The target is a UPF0033 domain-containing protein from Psychrosphaera, and the sequence used here may be a single domain of it. Its binding site is a mostly helical surface with an adjoining loop, and the binder is a 92-residue minibinder.

Target sequence: MNSVYQFDARGLTCPLAFVLVKQQLLKKSTKSFVLDDDITLKNFVSYLKSENISFEQSVQGSDFNVEILD

Starting binder: NNHSERRNRRILKYLRDIRSSVNSLEQVLKQHKKYSKRQLGLADYLLNDFEEEAEEILAIPGLSRRNRRLASRVKRKAKRLIKIAKRIIAAR

Co-folded model of the target and the binder:
Amino acid sequence: MNSVYQFDARGLTCPLAFVLVKQQLLKKSTKSFVLDDDITLKNFVSYLKSENISFEQSVQGSDFNVEILD
Amino acid sequence: NNHSERRNRRILKYLRDIRSSVNSLEQVLKQHKKYSKRQLGLADYLLNDFEEEAEEILAIPGLSRRNRRLASRVKRKAKRLIKIAKRIIAAR
């Protein structure tokens, strides 16, 4: 049984989607995200890199997955 | 060089992130016709969360003058934007 929480931000675009996923990361300690907006992905990845936060990203169809690695 | 300075540096970095997020939500409200009522409700929720965070920061003992000014400014802007969001949502 999978107990890992993944935050689903599909259907949202930048800047709203980016603000939301950043709040999830910083305040809710969310470690797993699915997005469907290229701009949001670019901004989130850029943010993670600028903060020296380790992560993995992958593509599944039109969806983007981002996993925070601590 | 002491624990207080290190803590205030971390707070400053966090406040700058909050400010950036509040500024982004201002743009969402300026372009509100692009967004559904539900999405605008989400923007309102996030603004309330950021206002509350700024208020919590203002209560931190030993908060630097720079951080106090920035947190106060962020809190005031978030409050103003919440009023705007409520008007936009009510008009939908």
């Amino acid at each position: 049984m999978n107990s890992v929480y993944q935050f689903d931000a599909r259907g949202l675009t930048c800047p709203l989607a980016f603000v939301l996923v950043k709040q999830q990361l910083l305040k809710k300690s969310t470690k797993s995200f699915v997005l469907d907006d290229d701009i949001t992905l670019k901004n989130f990845v850029s943010y993670l890199k600028s903060e020296n936060i380790s992560f993995e990203q992958s593509v599944q169809g039109s969806d983007f997955n981002v996993e925070i690695l601590d | 060089n002491n624990h207080s300075e290190r803590r205030n540096r971390r707070i400053l970095k966090y406040l700058r992130d909050i400010r950036s997020s509040v500024n982004s939500l201002e743009q969402v409200l300026k372009q509100h016709k692009k967004y559904s009522k539900r999405q605008l409700g989400l923007a309102d929720y996030l603004l309330n969360d950021f206002e509350e965070e700024a208020e919590e920061i203002l209560a931190i003992p030993g908060l630097s003058r720079r951080n106090r000014r920035l947190a106060s400014r962020v809190k005031r802007k978030a409050k103003r934007l919440i009023k705007i969001a409520k008007r936009i949502i009510a008009a939908r």

On the target, Leu12, Pro15, Leu16, Val19 and Leu20 form a hydrophobic patch, accompanied by the polar residues Lys22, Gln23, Lys27, Tyr47 and Glu51. The binder meets this surface with its first two helices.

All structures and binding changes described here are computed, and none is measured. Each mutant is compared with the parent sequence, meaning the best design up to that point.

## Mutant S21D

Ser21, in the binder's first helix, rests against the target's Val19. With aspartate in its place, computed binding goes up. Asp21 keeps that contact and adds a salt bridge to the target's Lys22, the likely source of the gain. Elsewhere, binder Tyr45 gains a hydrogen bond to target Gln23, and binder Leu46 reaches Val19. S21D enters the parent sequence.

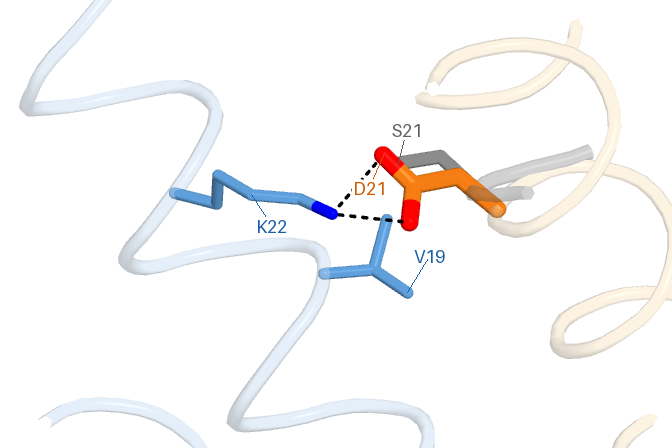
S21D beside target Val19 and Lys22, with the old side chain gray, the new one orange and target residues blue. Only one of the repeated predictions is pictured each time, with dashes for its possible hydrogen bonds; the text goes by what most predictions agree on, which may be fewer bonds.

## Mutant F50Y

This mutation adds a hydroxyl to Phe50, a second-helix residue lying against the target's Val19. Computed binding goes down sharply. Tyr50 still meets Val19, but binder Leu42 loses target Leu12 and binder Tyr45 loses its bond to target Gln23. The hydroxyl may be hard to accommodate in this nonpolar spot, shifting the helix. Phe50 stays.

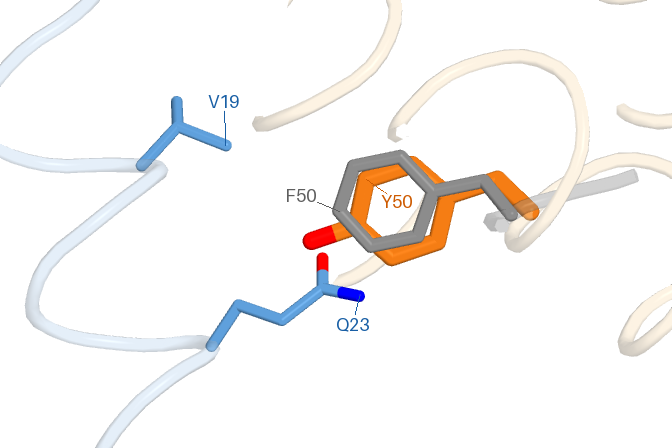
F50Y with the target's Val19 and Gln23.

## Mutant D17H

Histidine replaces Asp17, which forms a salt bridge from the first helix to the target's Lys22. The result is a large drop in computed binding. His17 leans against the target's Tyr47 but has no negative charge to offer Lys22, and the ring contact is apparently a poor substitute. The parent keeps Asp17.

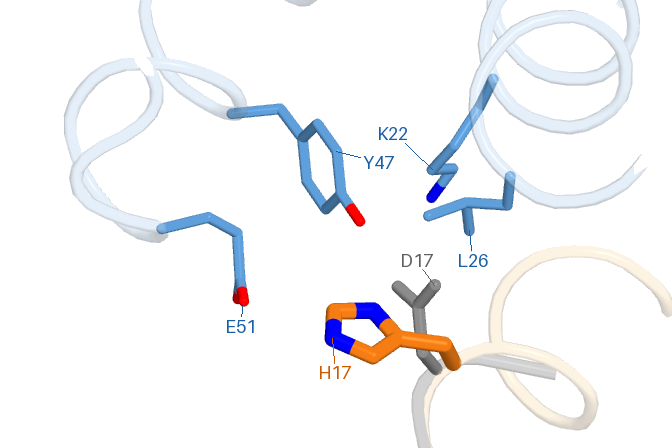
D17H among target residues Lys22, Leu26, Tyr47 and Glu51.

## Mutant L46T

Leu46, on the second helix, contacts the target's Val19, Leu20 and Gln23. When it becomes threonine, computed binding goes down a long way. Thr46 hydrogen-bonds to Gln23 but gives up the leucine's packing. Binder Leu42 moves from target Leu12 to Leu20, and binder Tyr45 loses its bond to Gln23. A short polar side chain probably leaves the hydrophobic patch poorly covered, and Leu46 is retained.

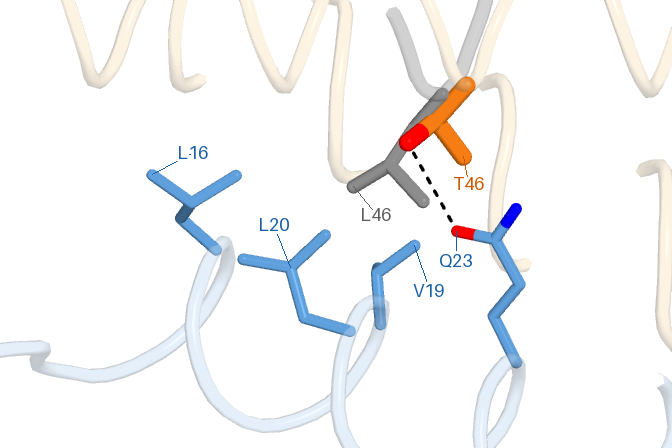
L46T facing the target's Leu16, Val19, Leu20 and Gln23.

## Mutant L42K

Here lysine replaces Leu42, which sits on the second helix against the target's Leu12. Computed binding goes down. Lys42 lies along target Leu20 instead, and binder Asp21 and Phe50 pick up target Gln23. Meanwhile the binder loses Gln39's hydrogen bond to target Gly11, Tyr45's to Gln23, and Glu53's packing against target Lys27. A charge among the target's leucines probably unsettles the interface, and the parent is unchanged.

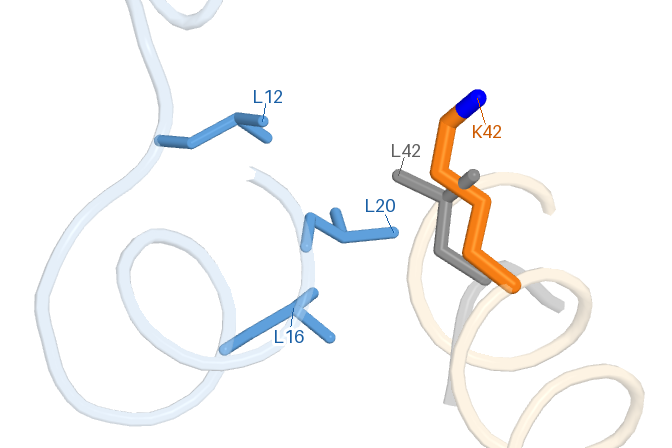
L42K near target Leu12, Leu16 and Leu20.

## Mutant D17E

This mutation lengthens Asp17, a partner of the target's Lys22, by one methylene while keeping its charge. Computed binding falls. Glu17 no longer makes the salt bridge, and its carboxylate ends up near the target's Glu51, where like charges would repel. Reach seems to matter here as well as charge, and aspartate remains.

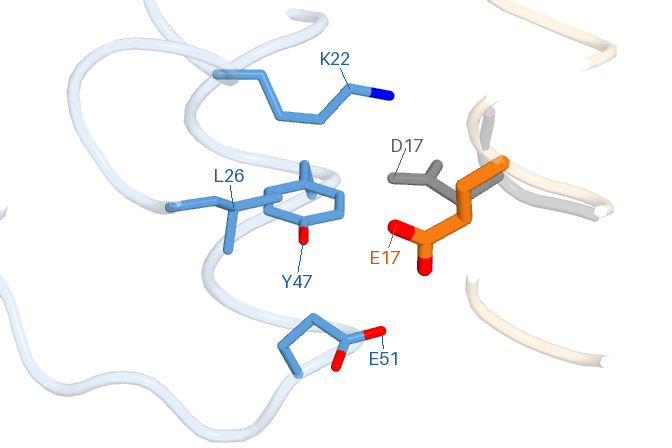
D17E with the target's Lys22, Leu26, Tyr47 and Glu51.

## Mutant D17W, V28K

Two first-helix residues change together: Asp17, paired with the target's Lys22, and Val28, which touches the target's Pro15. Computed binding goes down steeply. The mutant cannot be placed reliably on the target, so its contacts are unknown. Losing the salt bridge and putting a charge beside the proline could both hurt, but their effects cannot be separated. Neither mutation is kept.

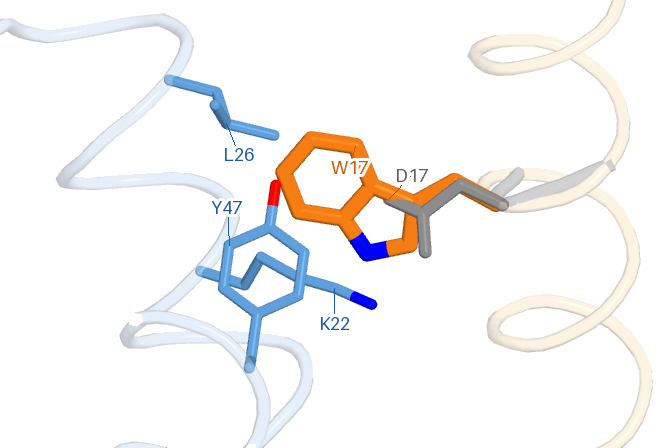
D17W, laid onto the parent's pose, near target Lys22, Leu26 and Tyr47.

## Mutant Q39E

Gln39, on the second helix, hydrogen-bonds to the backbone of the target's Gly11 and lies against its Leu12 and Leu16. Changing it to glutamate sends computed binding down. Glu39 keeps the leucine contacts but lacks the hydrogen bond. A carboxylate cannot donate one as an amide can, and its charge may be costly beside nonpolar residues. Gln39 stays.

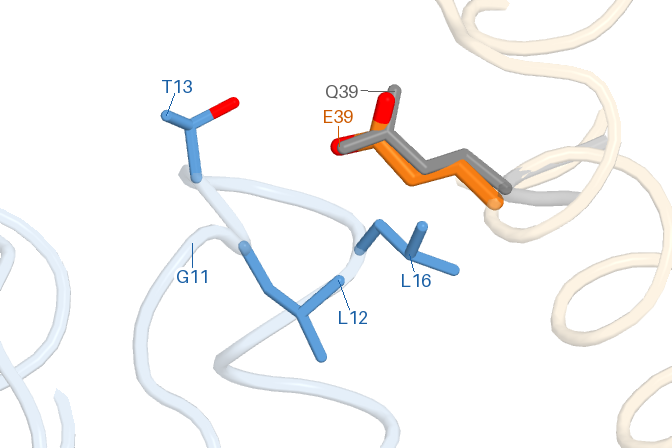
Q39E beside the target's Gly11, Leu12, Thr13 and Leu16.

## Mutant Q39I, Y45L

Aliphatic side chains replace both Gln39, which contacts target Gly11, Leu12 and Leu16, and Tyr45, which hydrogen-bonds to target Gln23. Computed binding goes down by a wide margin. Ile39 retains only Leu16, and Leu45 has no lasting contact. Binder Phe50 and Glu53 pick up Gln23, but binder Leu42 loses Leu12 and binder Asp49 loses its salt bridge to target Lys27. Weaker coverage of the target's loop may contribute, though neither mutation can be singled out. Both are dropped.

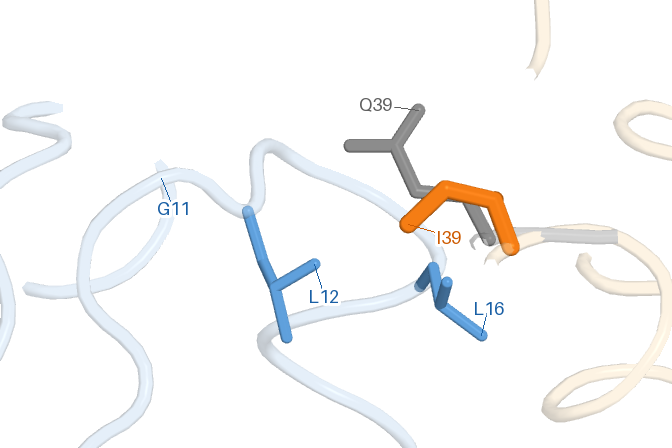
Q39I with target Gly11, Leu12 and Leu16.

## Mutant L42M, E53M

Methionine replaces two second-helix residues: Leu42, against the target's Leu12, and Glu53, which lies along the target's Lys27 and forms a salt bridge with it. The pair lowers computed binding. Met42 still meets Leu12, while Met53 only brushes target Gln23 and Lys27. Binder Phe50 gains Gln23, but binder Gln39 and Tyr45 lose their hydrogen bonds. The missing charge pair is a plausible cause, although Met42 may contribute too. The parent stands.

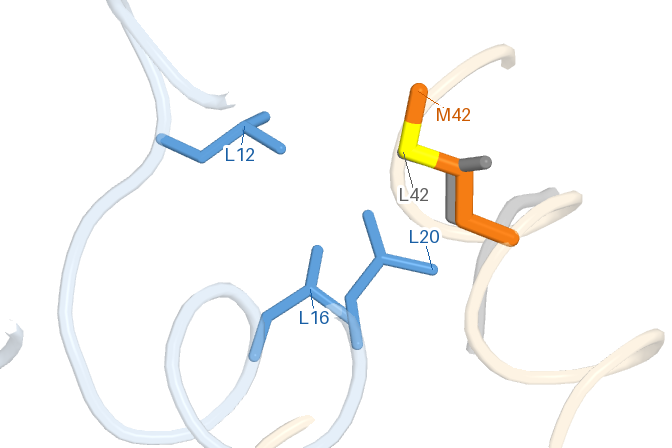
L42M near the target's Leu12, Leu16 and Leu20.

## Mutant K33E

This mutation reverses the charge of Lys33, a first-helix residue with no persistent target contact. Computed binding is essentially unchanged. Glu33 also stays clear of the target, which probably explains why its charge matters so little. The parent keeps lysine.

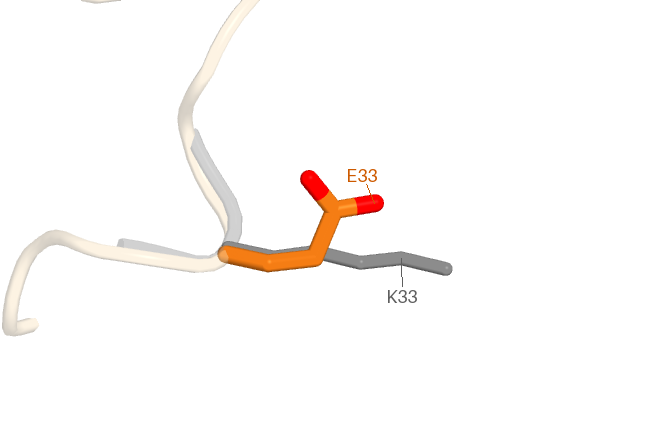
K33E, with no target residue near enough to be drawn.

## Mutant D21S, A54L

Asp21, which contacts the target's Val19 and Lys22, returns to serine, while Ala54, a second-helix residue out of contact with the target, becomes leucine. Computed binding goes down. Ser21 keeps Val19 but loses the salt bridge, and Leu54 adds no contact. Binder Gln39 and Tyr45 lose their hydrogen bonds, and binder Leu46 leaves Val19. This fits the earlier gain from S21D alone, though an effect of Leu54 is not excluded. Neither mutation is adopted.

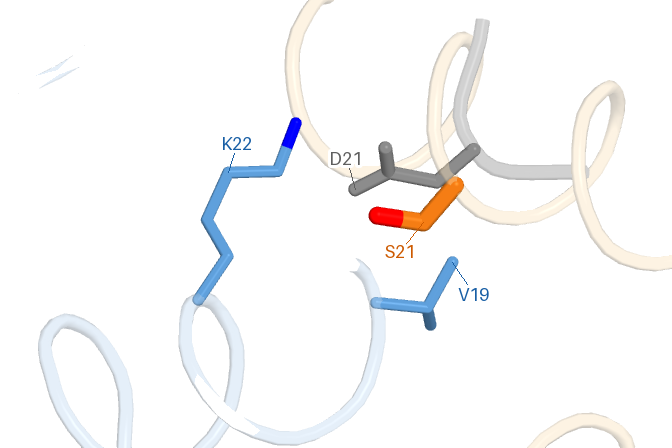
D21S beside target Val19 and Lys22.

## Mutant D49E

Asp49, on the second helix, rests against the target's Lys27 and forms a salt bridge with it. With the longer glutamate, computed binding goes up. Glu49 no longer makes that bridge and only grazes the target's Gln23 and Lys28, so the contacts do not explain the gain. Glutamate's greater preference for helices may play a part. D49E joins the parent sequence.

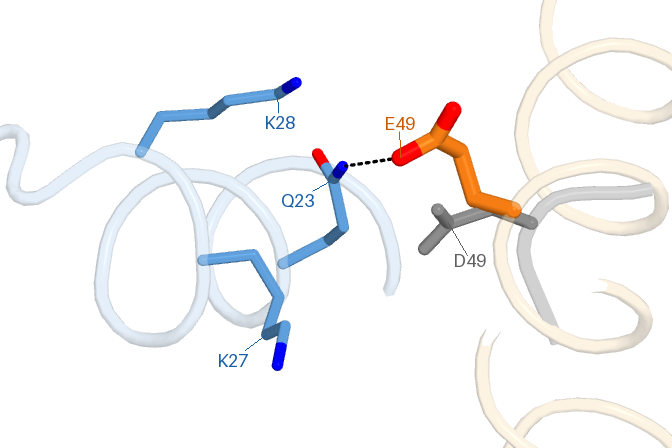
D49E with the target's Gln23, Lys27 and Lys28.

## Mutant L42R

Arginine takes the place of Leu42, the binder residue against the target's Leu12. Computed binding drops heavily. Arg42 only skims target Leu12 and Leu20. Binder Phe50 gains target Gln23, but binder Leu25, Tyr45 and Glu53 lose contacts with target Val19, Gln23 and Lys27, respectively. As with lysine, a long charged side chain seems ill suited to this hydrophobic surface. Leu42 stays.

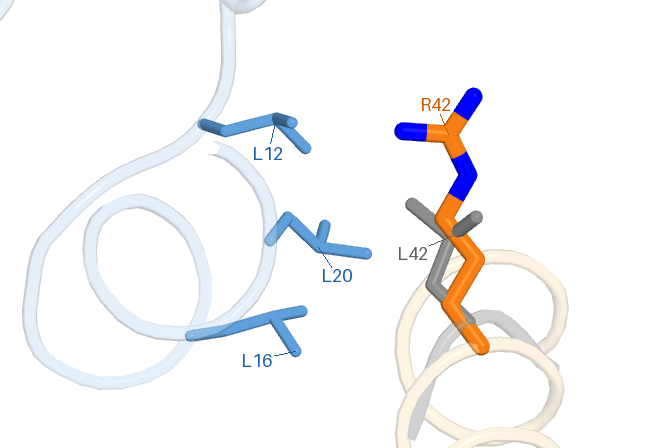
L42R facing target Leu12, Leu16 and Leu20.

## Mutant R38Y, A43V

Both mutations fall on the second helix, where Arg38 lightly touches the target's Leu12 and Ala43 its Leu16. Together they bring computed binding up. Tyr38 makes no lasting contact, Val43 remains marginal against Leu16, and binder Gln39 loses its hydrogen bond to target Gly11. These contacts offer no explanation, and neither mutation can be credited alone. Both pass into the parent sequence.

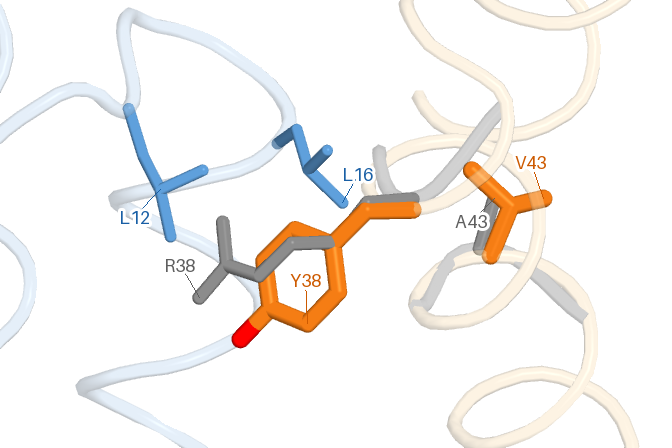
R38Y and A43V near the target's Leu12 and Leu16.

## Mutant Y45V

Tyr45 now both hydrogen-bonds to the target's Gln23 and lies against it. Replacing it with valine leaves computed binding about level. Val45 does not engage the target, but binder Phe50 moves against Gln23 and binder Glu53 hydrogen-bonds to it. These neighbors may compensate, suggesting that the tyrosine's bond is replaceable. The parent retains Tyr45.

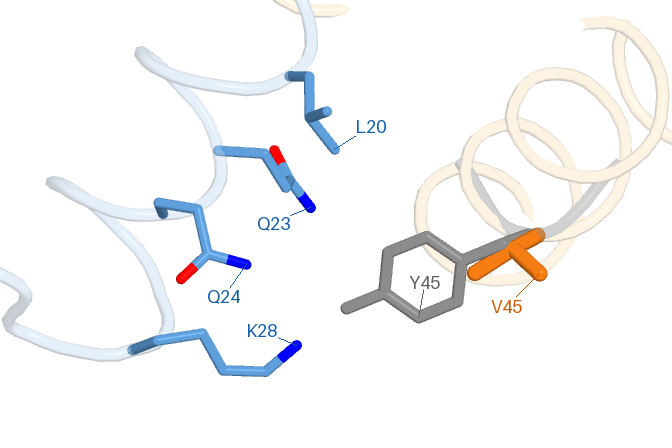
Y45V with target Leu20, Gln23, Gln24 and Lys28.

## Mutant Y14L

Tyr14, on the first helix, makes only glancing contact with the target's Leu26 and Lys27. With leucine there, computed binding holds steady. Leu14 has no regular contact with the target, so the ring probably contributes little. The mutation is not carried forward.

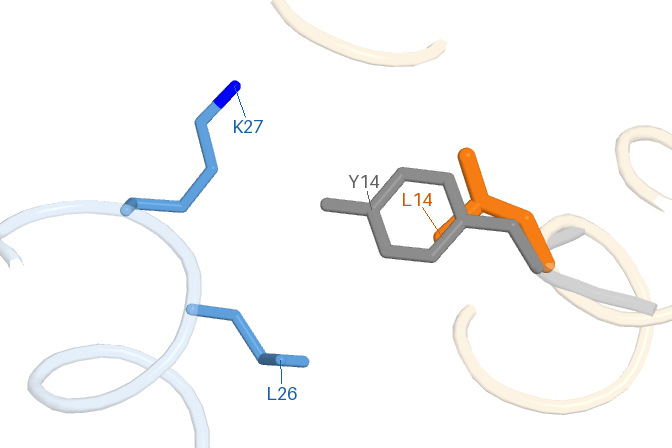
Y14L beside the target's Leu26 and Lys27.

## The resulting design

The best design carries S21D, R38Y, A43V and D49E. Its computed binding is far above that of the starting binder, and its interface is predicted with confidence. In this model, binder Glu49 hydrogen-bonds to target Gln23.

Final binder: NNHSERRNRRILKYLRDIRSDVNSLEQVLKQHKKYSKYQLGLVDYLLNEFEEEAEEILAIPGLSRRNRRLASRVKRKAKRLIKIAKRIIAAR

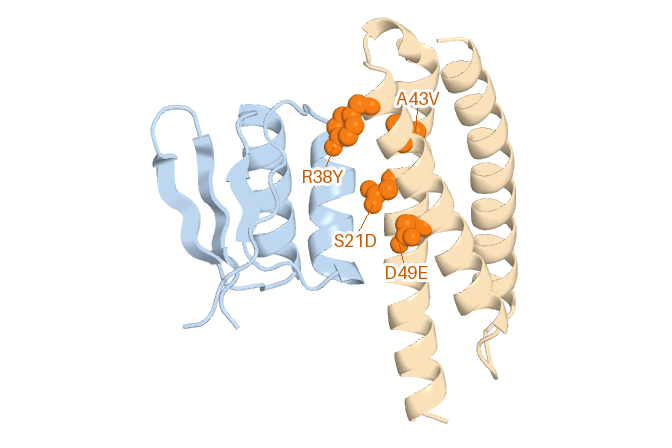
The final complex, with the target pale blue, the binder pale orange and side chains that differ from the start as orange spheres.

## What the target wants

The predictions favor nonpolar side chains over the target's hydrophobic patch: binder Leu42 against Leu12 and Leu16, Leu46 against Val19 and Leu20, and Phe50 against Val19. Neutral Gln39 also covers Leu12 and Leu16, although its bond to the target's Gly11 appears dispensable. Binder Ser24 and Val28 meet target Pro15, and binder Leu25 meets Val19, but none of these is tested alone.

Beside the patch, the predictions favor short acidic side chains at binder positions 17 and 21, both paired with the target's Lys22. Binder Lys13 pairs with target Glu51, and binder Glu53 lies along target Lys27. Glutamate is preferred to aspartate at position 49, and Tyr38 with Val43 is favored as a pair, in both cases for unclear reasons. Binder positions 14, 33 and 45 tolerate the single mutations tried.

The changes to avoid, judging by computed binding, are a positive charge at binder position 42, a negative one at 39, a small polar residue at 46, an added hydroxyl at 50, and a longer or uncharged replacement for Asp17.